# Swapping residues in an antibody Fv against 5-formyltetrahydrofolate cyclo-ligase

Our target is 5-formyltetrahydrofolate cyclo-ligase from Campylobacterota: MDKEAFRKRCIQRFMRRRYGQDKRVIKNLALILDALNASDILAFMPMSHEPRLLGYFSKLKLKKNIYVPFMQGESFKMVKLRLPIKKKQYGIKEPPNSFFKAKIDVAIVPVVGVDGDFRRIGFGKGMYDRFFESLRYRPVVIFVQRRLCATKKIVSDPYDIQGDFLVTPKKIYIRGDSHVGRDFSRKFCRHYQWRCRLLALKKDRKR

Our starting Fv, numbered sequentially along each chain, is: VH: DVQLQESGPSLVKPSQTLSLTCSVTGDSKTQLQYSWIRKFPGNRLEYMGYVTLSGSKHYNPSLKSRISITRDTSKNQYYLDLNSVTTEDTATYYCANGLGDYWGQGTLVTVSA VL: DIVLTQSPATLSVTPGNSVSLSCRASQSVDDFLHWYQQKSHESPRLLIKYADELQSGIPSRFRGRGRGTRFRLSINSVETEDFGMYFCQQDYEDPLTFGGGTKLEIK

Here is the predicted structure of the unmutated complex.
């Protein structure tokens, strides 16, 4: 199964999703954000098939710095989540443009699917990949999905973003070789085993 | 761990093109960009530019008309071409990753008639 | 371009004493300021990112501080292996720039 076939399969699974589970995504995401003591967070403006997290992000900005994408060419820059918000072409909502630079602790990234290397499969436009390639530091990366769509096979390209966590309504999935993920697992997941799943990565990628 | 090593000529004549290769070995799967930096006589460092794993390129404007940074992902190699060199381009040339924690050993290039 | 001015240009110190190196930016770089060490015949070595984040494998006697336009690198109880050049570097705004360096030498 190649990247495009896996993407199609995951998109079909999203069409059967019930909206009531988005509150469970918020609960699981909050556990991670609290454990990380995150203060500067890249969030997103949810599309119709993504978890409805905008209200949660708005509450977070009372105590934290919340940034969202503002489209520029084939990538994006970060802007603060603030009013007014305008709907642009393709249904994308954006706050006003601004000229600033910030370092983020955590990126919350919507995904269509996740592969065996814990890498993001998106809609194929590559905007997140290009944004992350421009960074000279690595934030903690939390993937979110309304419904689990993952494969043990490696179908991603090397430039596709690798995550530390995948949050679904039912569980928090953790990349096994993530230092921050292992620390979270030791501190929180042994008391909540049914909420967490540590995923070991295969070591067949060498040399 | 990632290892970087520069290779290429140590002597280039004025007006020619300086061409260097950065060879990357080790576990490089988390590396998303590679940069070229040079150090002039007198300890001045200049950031020349970078290329990303997906092929995006960014150059120091002072070099933009003369510089090209390219890659061959199948060989895990990154290339610097600097056109129309003068003696003012004599420097030690380094490649580095985007995070800045891995650097090559550096290669001295002298531009002399 | 953002100009980074390092002072002093040369700092002579007896091992065991402590020193502080300055880097001043021509405009605010927030905390997008990094410190490198370069010993003779070696490549630059990243010491500190984002003003105060000590890199893995760097001794705890190195400490950075600052924000905006004024930054300092401190070395507590200098060891003989610490002598060499020190550079600050900003990545707040393109083009990326380095300071002129401070030479740390034995007194």
């Amino acid at each position: 199964m190649d990247k495009e076939a896996f993407r199609k399969r995951c998109i079909q699974r999203f069409m059967r999703r019930r909206y009531g589970q988005d509150k469970r995504v918020i609960k699981n995401l909050a556990l991670i954000l609290d454990a990380l003591n995150a203060s500067d967070i890249l969030a997103f403006m949810p599309m119709s098939h993504e978890p409805r997290l905008l209200g949660y992000f708005s509450k977070l900005k009372l105590k934290k710095n919340i940034y969202v994408p503002f489209m520029q060419g084939e990538s994006f820059k970060m802007v603060k989540l603030r009013l007014p918000i305008k709907k642009k072409q393709y249904g994308i909502k954006e706050p006003p443009n601004s000229f600033f630079k910030a370092k983020i602790d955590v990126a919350i990234v919507p995904v269509v699917g996740v592969d065996g290397d814990f890498r993001r499969i998106g809609f194929g436009k590559g905007m997140y990949d290009r944004f992350f390639e421009s960074l000279r530091y690595r934030p903690v990366v939390i993937f979110v999905q309304r419904r689990l769509c993952a494969t043990k096979k490696i179908v991603s390209d090397p430039y596709d973003i690798q995550g530390d966590f995948l949050v679904t309504p039912k569980k928090i999935y953790i990349r096994g070789d993530s230092h921050v993920g292992r620390d979270f697992s030791r501190k929180f997941c042994r008391h909540y085993q049914w909420r967490c799943r540590l995923l070991a990565l295969k070591k067949d990628r060498k040399r | 761990d990632v290892q970087l090593q520069e290779s290429g000529p140590s002597l280039v004549k004025p007006s020619q093109t300086l061409s260097l290769t950065c060879s990357v070995t080790g576990d490089s799967k988390t590396q998303l960009q590679y940069s070229w930096i040079r150090k002039f006589p007198g300890n001045r460092l200049e950031y020349m530019g970078y290329v990303t794993l997906s092929g995006s390129k960014h150059y120091n404007p002072s070099l933009k008309s003369r510089i090209s940074i390219t890659r061959d992902t199948s060989k895990n190699q990154y290339y610097l071409d600097l056109n129309s060199v003068t003696t003012e381009d004599t420097a030690t040339y380094y490649c580095a990753n985007g995070l800045g924690d891995y650097w090559g050993q550096g290669t001295l290039v002298t531009v002399s008639a | 371009d953002i100009v980074l001015t390092q002072s002093p240009a040369t700092l002579s110190v007896t091992p065991g004493n402590s020193v502080s190196l300055s880097c001043r930016a021509s405009q605010s770089v927030d905390d997008f300021l990094h410190w490198y060490q370069q010993k003779s015949h070696e490549s630059p070595r990243l010491l500190i990112k984002y003003a105060d984040e000590l890199q893995s494998g760097i001794p705890s006697r190195f400490r950075g501080r600052g924000r905006g336009t004024r930054f300092r690198l401190s070395i507590n109880s200098v060891e003989t292996e610490d002598f060499g050049m020190y550079f600050c570097q900003q990545d707040y705004e393109d083009p990326l720039t380095f300071g002129g360096g401070t030479k740390l030498e034995i007194k």

Every structure and every effect on binding described here is predicted by a model, not measured at the bench.

## Trial 1: H:L53→Y, H:S54→Q

We begin with H:L53→Y and H:S54→Q, and the pair comes out far behind the starting design in the prediction. H: and L: mark the binder's heavy and light chains, while target residues go without a prefix.

Before the swaps, H:L53 rests against the target's P158 and Y159, and H:S54 touches Y159 while hydrogen bonding to E133 through both backbone and side chain. Afterwards, the model cannot place the antibody reliably. Perhaps this corner has no room for larger side chains, though we cannot say which swap is responsible. The starting design remains our template, the best so far, on which the next swaps are made.

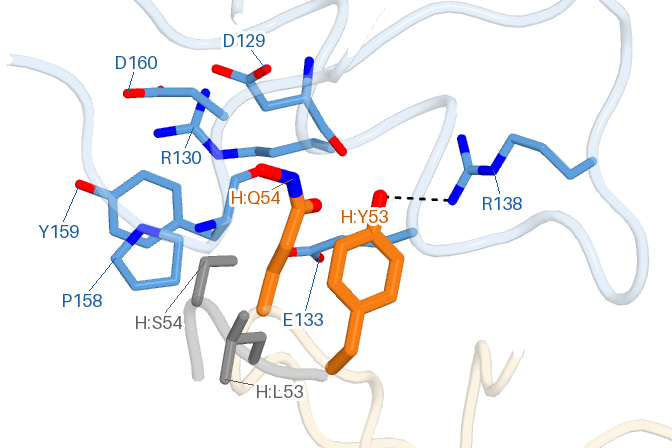
H:L53→Y and H:S54→Q appear near target E133, P158 and Y159, with old side chains in gray, new ones in orange and target residues in blue. Dashes in these pictures mark polar contacts in a single prediction; some don't hold up in repeat predictions, and the text doesn't count them.

## Trial 2: H:L32→R, H:T52→Y, H:L99→I, L:K49→W

Now take H:L32→R, H:T52→Y, H:L99→I and L:K49→W together. The prediction puts them far behind.

In the template, H:L32 lies against F132 and E133, H:T52 hydrogen bonds to E133, H:L99 meets R136 and Y137, and L:K49 bonds to the backbone of R136. The variant has no dependable binding geometry to compare. Replacing two hydrogen bonding residues with bulky rings could be costly, but any of the four swaps might contribute. We keep none.

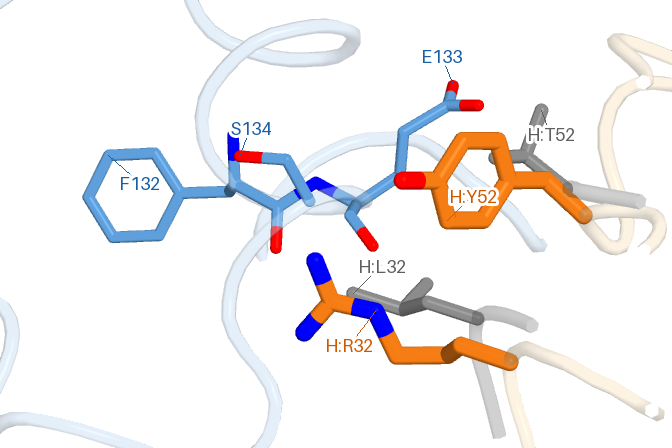
H:L32→R and H:T52→Y are shown with target F132, E133 and S134.

## Trial 3: H:K29→S, L:Y92→L

With H:K29→S and L:Y92→L, the design falls far behind in the prediction.

H:K29, in CDR-H1, starts with a salt bridge to D117 and a backbone hydrogen bond to R119. Over in CDR-L3, L:Y92 leans on K101. Serine cannot form a salt bridge, and leucine offers lysine no aromatic face. Either loss might matter, but the model finds no convincing complex to check. The template stands.

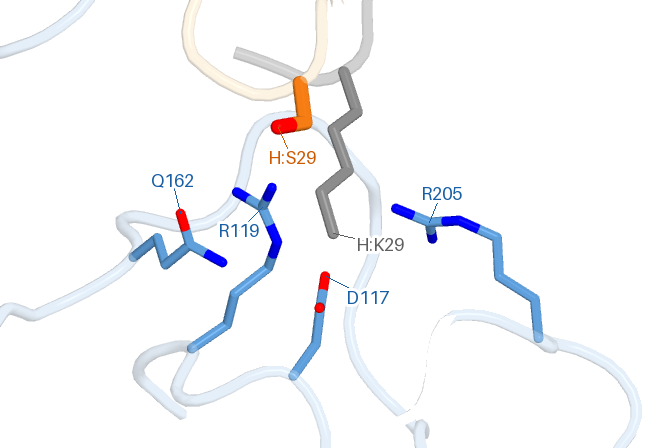
H:K29→S is drawn beside target D117 and R119.

## Trial 4: H:L32→Y, H:Y34→W, H:S56→I, L:L33→F

Next come H:L32→Y, H:Y34→W, H:S56→I and L:L33→F. This set comes out ahead in the prediction.

Where H:L32 touches F132 and E133, the tyrosine sits against E133 and Y159 and hydrogen bonds to R119. A ring with a polar tip seems to suit this partly aromatic, partly charged patch. H:S56 only grazes R130, whereas isoleucine settles against it, plausibly along arginine's nonpolar stem. Nearby, H:Q33 gains a hydrogen bond to the backbone of S134.

Neither H:34 nor L:33 makes a lasting target contact, before or after. The credit belongs to the group, and all four swaps enter the template.

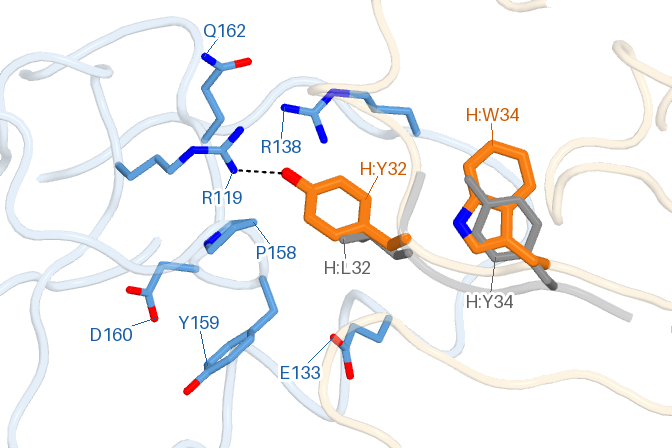
H:L32→Y and H:Y34→W are shown with target residues including R119, E133 and Y159.

## Trial 5: H:Q31→V, H:I56→T, H:K57→T, L:Y92→Q

Combining H:Q31→V, H:I56→T, H:K57→T and L:Y92→Q leaves us behind the new template in the prediction.

Threonine at H:56 gives up the packing with R130 and merely brushes E133. Glutamine at L:92 retains the backbone hydrogen bond to K101 but loses tyrosine's packing there. H:31 and H:57 hold no steady contact either way. Although L:D91 gains a salt bridge to K101, the lost packing may outweigh it, and we drop these swaps.

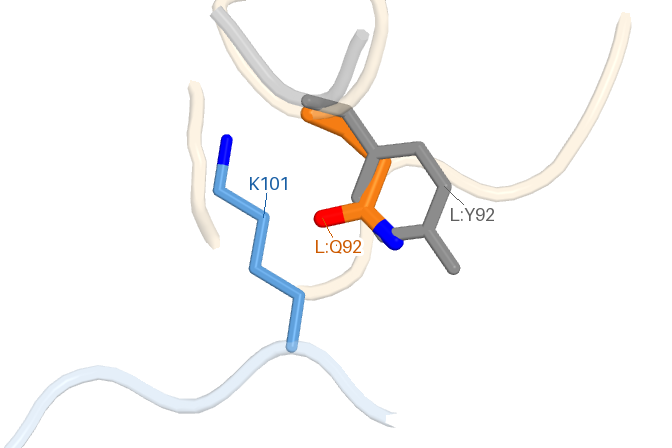
L:Y92→Q is drawn next to target K101.

## Trial 6: H:Q33→Y, L:F32→L, L:Y50→F, L:Y92→F

What about H:Q33→Y, L:F32→L, L:Y50→F and L:Y92→F? In the prediction, they land far behind.

The template's H:Q33 hydrogen bonds to the backbone of E133 and S134, which a tyrosine may struggle to reproduce. The three light chain rings gather around one target loop: L:F32 against K101, A102 and K103, L:Y50 against K103 and also Y137, and L:Y92 against K101. With both regions altered and no trustworthy placement, we cannot separate the causes. The template is unchanged.

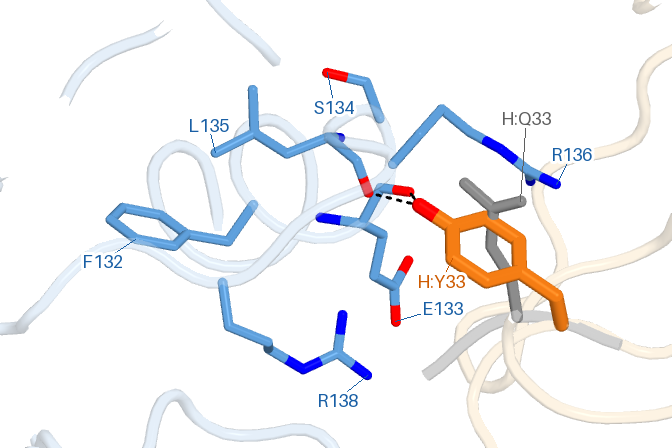
H:Q33→Y appears alongside the target stretch from F132 to R136.

## Trial 7: H:Y32→L, L:F33→L

H:Y32→L and L:F33→L restore two starting residues, and the result comes out far behind in the prediction.

The model no longer settles on a binding arrangement. Of the two residues removed, only H:Y32 steadily engages the target, at R119, E133 and Y159. That makes its loss the likelier cause, although L:F33 could matter indirectly by supporting its loop. Both aromatics stay.

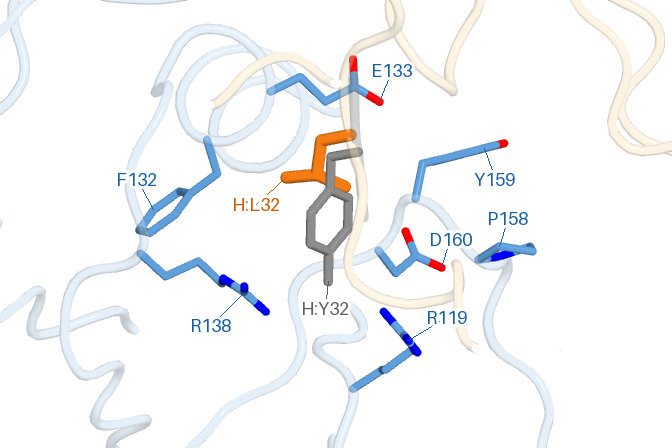
H:Y32→L is shown among target R119, F132, E133 and Y159.

## Trial 8: H:Y50→R, H:L53→W, H:L99→Y, L:D91→E

Here the swaps are H:Y50→R, H:L53→W, H:L99→Y and L:D91→E. The prediction leaves this variant far behind.

In the template, H:Y50 skims R136, H:L99 and L:D91 press against it, and L:D91 also makes a backbone hydrogen bond to K101. H:L53 covers P158 and Y159. The variant's position is too uncertain to read, so we can only infer that arginine near R136 brings repulsion, or that larger side chains crowd the site. Nothing carries forward.

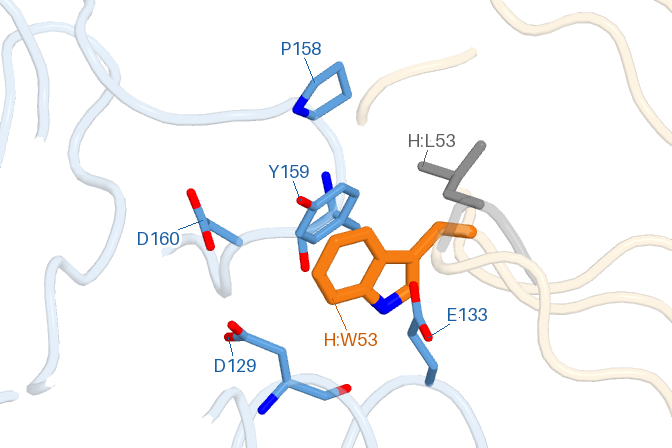
H:L53→W, with the variant laid onto the template's pose, is shown near target P158 and Y159.

## Trial 9: L:D31→I, L:D94→E

We turn to L:D31→I and L:D94→E, which together move ahead in the prediction.

L:D31 has no stable target partner, but isoleucine in this CDR-L1 position nestles against K103. In CDR-L3, L:D94 hardly reaches R136, while glutamate, one carbon longer, forms a salt bridge with it. Notice the two ways to engage a basic residue: cover its hydrocarbon stem, or pair with its charge. Either or both may explain the gain, and both swaps join the template.

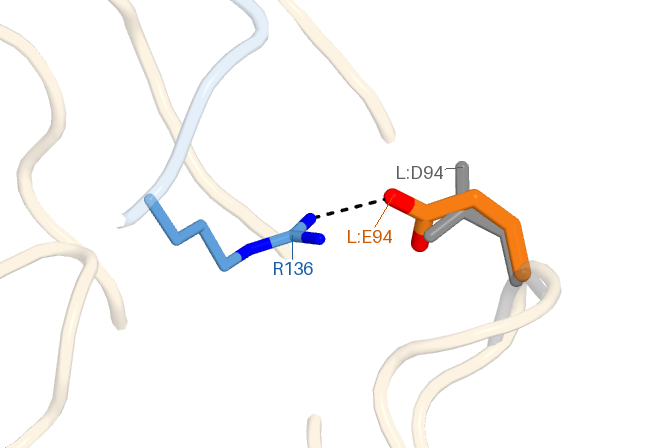
L:D94→E is drawn with target R136.

## Trial 10: H:S28→T, H:T30→D, L:F33→L, L:Q55→N

After H:S28→T, H:T30→D, L:F33→L and L:Q55→N, the design runs about level with the template in the prediction.

None of these positions holds the target steadily, and the new H:D30 only brushes Q162. Elsewhere, L:D91 gains a salt bridge to R136, while the hydrogen bonds from H:Y32 to R119 and from the L:Y92 backbone to K101 disappear. Those changes may offset each other. Since L:F33→L is tolerated here, suspicion in trial 7 falls more heavily on H:Y32→L. We keep the template.

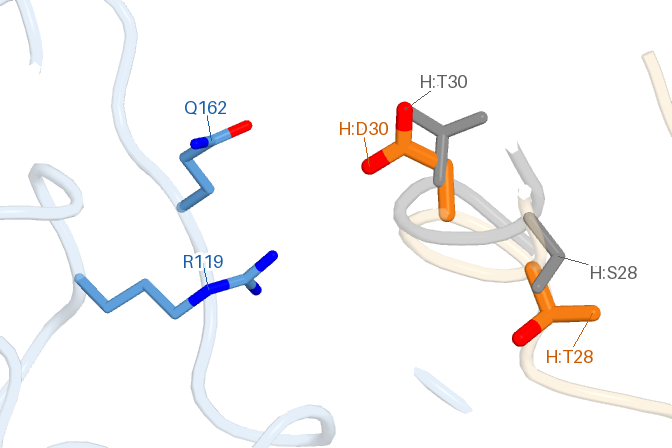
H:S28→T and H:T30→D appear with target R119 and Q162.

## Trial 11: H:Y32→D, H:S54→D, L:Y92→F, L:E94→D

Consider H:Y32→D, H:S54→D, L:Y92→F and L:E94→D. They come out far behind in the prediction.

No reliable complex emerges, but the old contacts offer a clue. H:Y32 and H:S54 both contact E133, so aspartates there would probably repel it. Shortening L:E94 also risks its bridge to R136, and L:Y92, beside K101, loses its hydroxyl. Repulsion is a reasonable guess that this trial cannot isolate. All four are discarded.

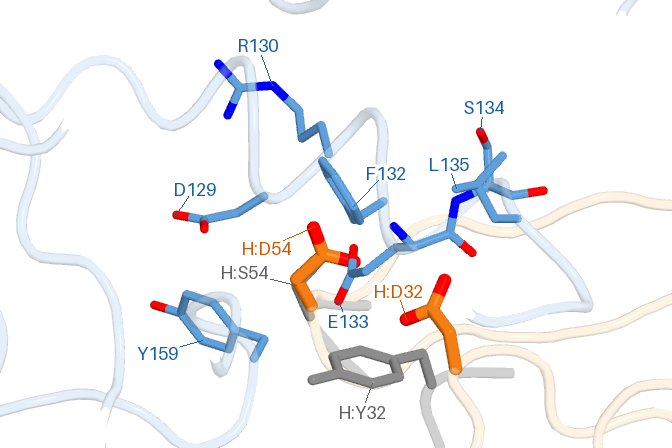
H:Y32→D and H:S54→D, with the variant overlaid on the template's pose, are shown around target R130, E133 and Y159.

## Trial 12: L:F32→I, L:D91→E

The pair L:F32→I and L:D91→E ends up far behind in the prediction.

Glutamate at L:91 keeps aspartate's contacts and adds salt bridges to K101 and R136. Meanwhile, isoleucine at L:32 holds A102 and K103 but loses K101, and neighboring L:I31 loses its packing with K103. The broad phenylalanine ring may organize this patch, or the longer glutamate may disturb it. Extra salt bridges evidently do not guarantee better predicted binding, and the template stays.

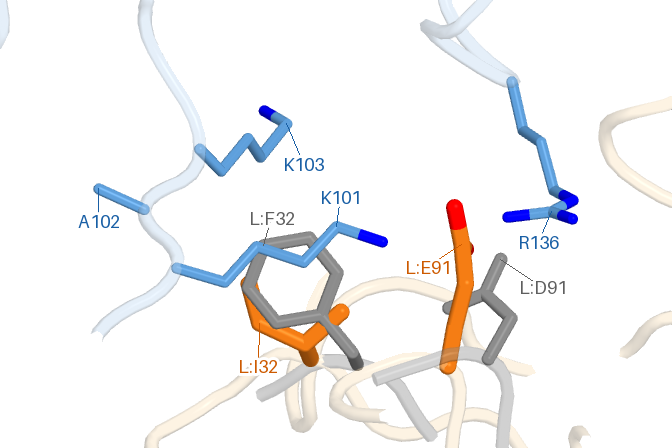
L:F32→I and L:D91→E are drawn with target K101, A102, K103 and R136.

## Trial 13: H:K29→R, L:Y92→D

Now we have H:K29→R with L:Y92→D, and the prediction places them behind.

In this template, H:K29 only grazes D117, R119 and D204. Arginine makes salt bridges to D117 and D177 and a backbone hydrogen bond to R119, while H:Y32 gains a bond to the backbone of Q162. However, H:D27 now sits close to the like charge of D177. Aspartate at L:92 keeps the backbone bond to K101 but trades packing for a salt bridge. The repulsion or the missing ring could outweigh the gains, and neither swap is kept.

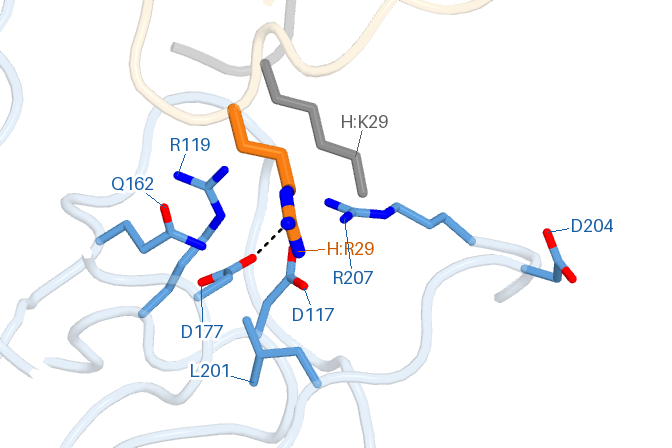
H:K29→R is shown among target D117, R119, D177 and D204.

## Trial 14: H:K29→S, L:D52→T

With H:K29→S and L:D52→T, the design comes out roughly even in the prediction.

Serine replaces lysine's glancing contacts with a light touch on R119, and L:52 has no steady contact in either form. So the lysine looks dispensable here. That hints at L:Y92→L as the trouble in trial 3, although H:K29 has a salt bridge to lose in that earlier background. The template remains as it is.

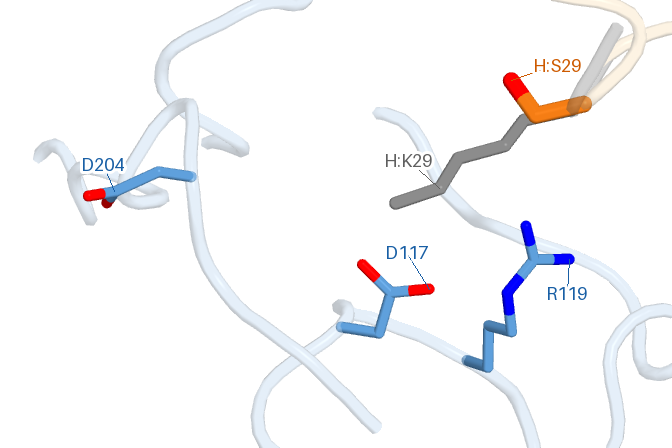
H:K29→S appears beside target D117, R119 and D204.

## The best design and what this target wants

The overall best is the template from trial 9: VH: DVQLQESGPSLVKPSQTLSLTCSVTGDSKTQYQWSWIRKFPGNRLEYMGYVTLSGIKHYNPSLKSRISITRDTSKNQYYLDLNSVTTEDTATYYCANGLGDYWGQGTLVTVSA VL: DIVLTQSPATLSVTPGNSVSLSCRASQSVDIFFHWYQQKSHESPRLLIKYADELQSGIPSRFRGRGRGTRFRLSINSVETEDFGMYFCQQDYEEPLTFGGGTKLEIK

It carries H:L32→Y, H:Y34→W, H:S56→I, L:D31→I, L:L33→F and L:D94→E. It comes out far ahead of the start in the prediction, with moderate confidence in the modelled interface.

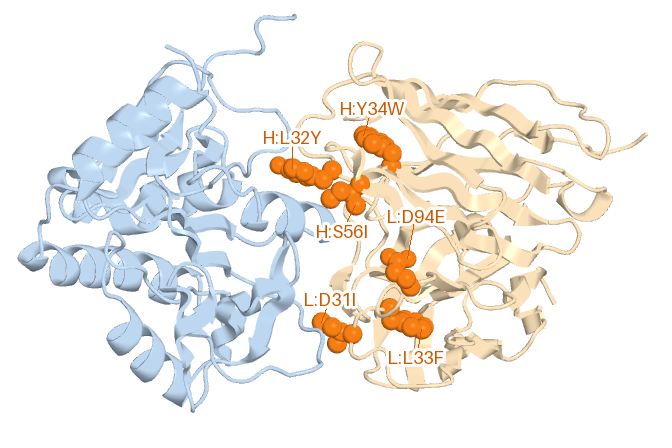
The whole final complex shows the target in pale blue, the binder in pale orange and the side chains that differ from the start as orange spheres.

On the heavy chain, the predictions favor uncharged hydrogen bonding partners around target E133: small hydroxyl residues at H:52 and H:54, and glutamine at H:33. Around these, they favor tyrosine at H:32 toward R119 and Y159, leucine at H:53 against P158 and Y159, and isoleucine at H:56 against R130.

On the light chain, they favor covering the K101 to K103 loop with the rings of L:F32, L:Y50 and L:Y92, plus nonpolar L:I31. Glutamates at L:53 and L:94 pair with K103 and R136, while L:D91 and L:L96 lie against R136.

Because every trial combines swaps, these preferences remain inferences. With that caution, the predictions argue against added bulk at H:52 to H:54, acids beside E133, and giving up aromatic packing on K101, even when new salt bridges come in exchange.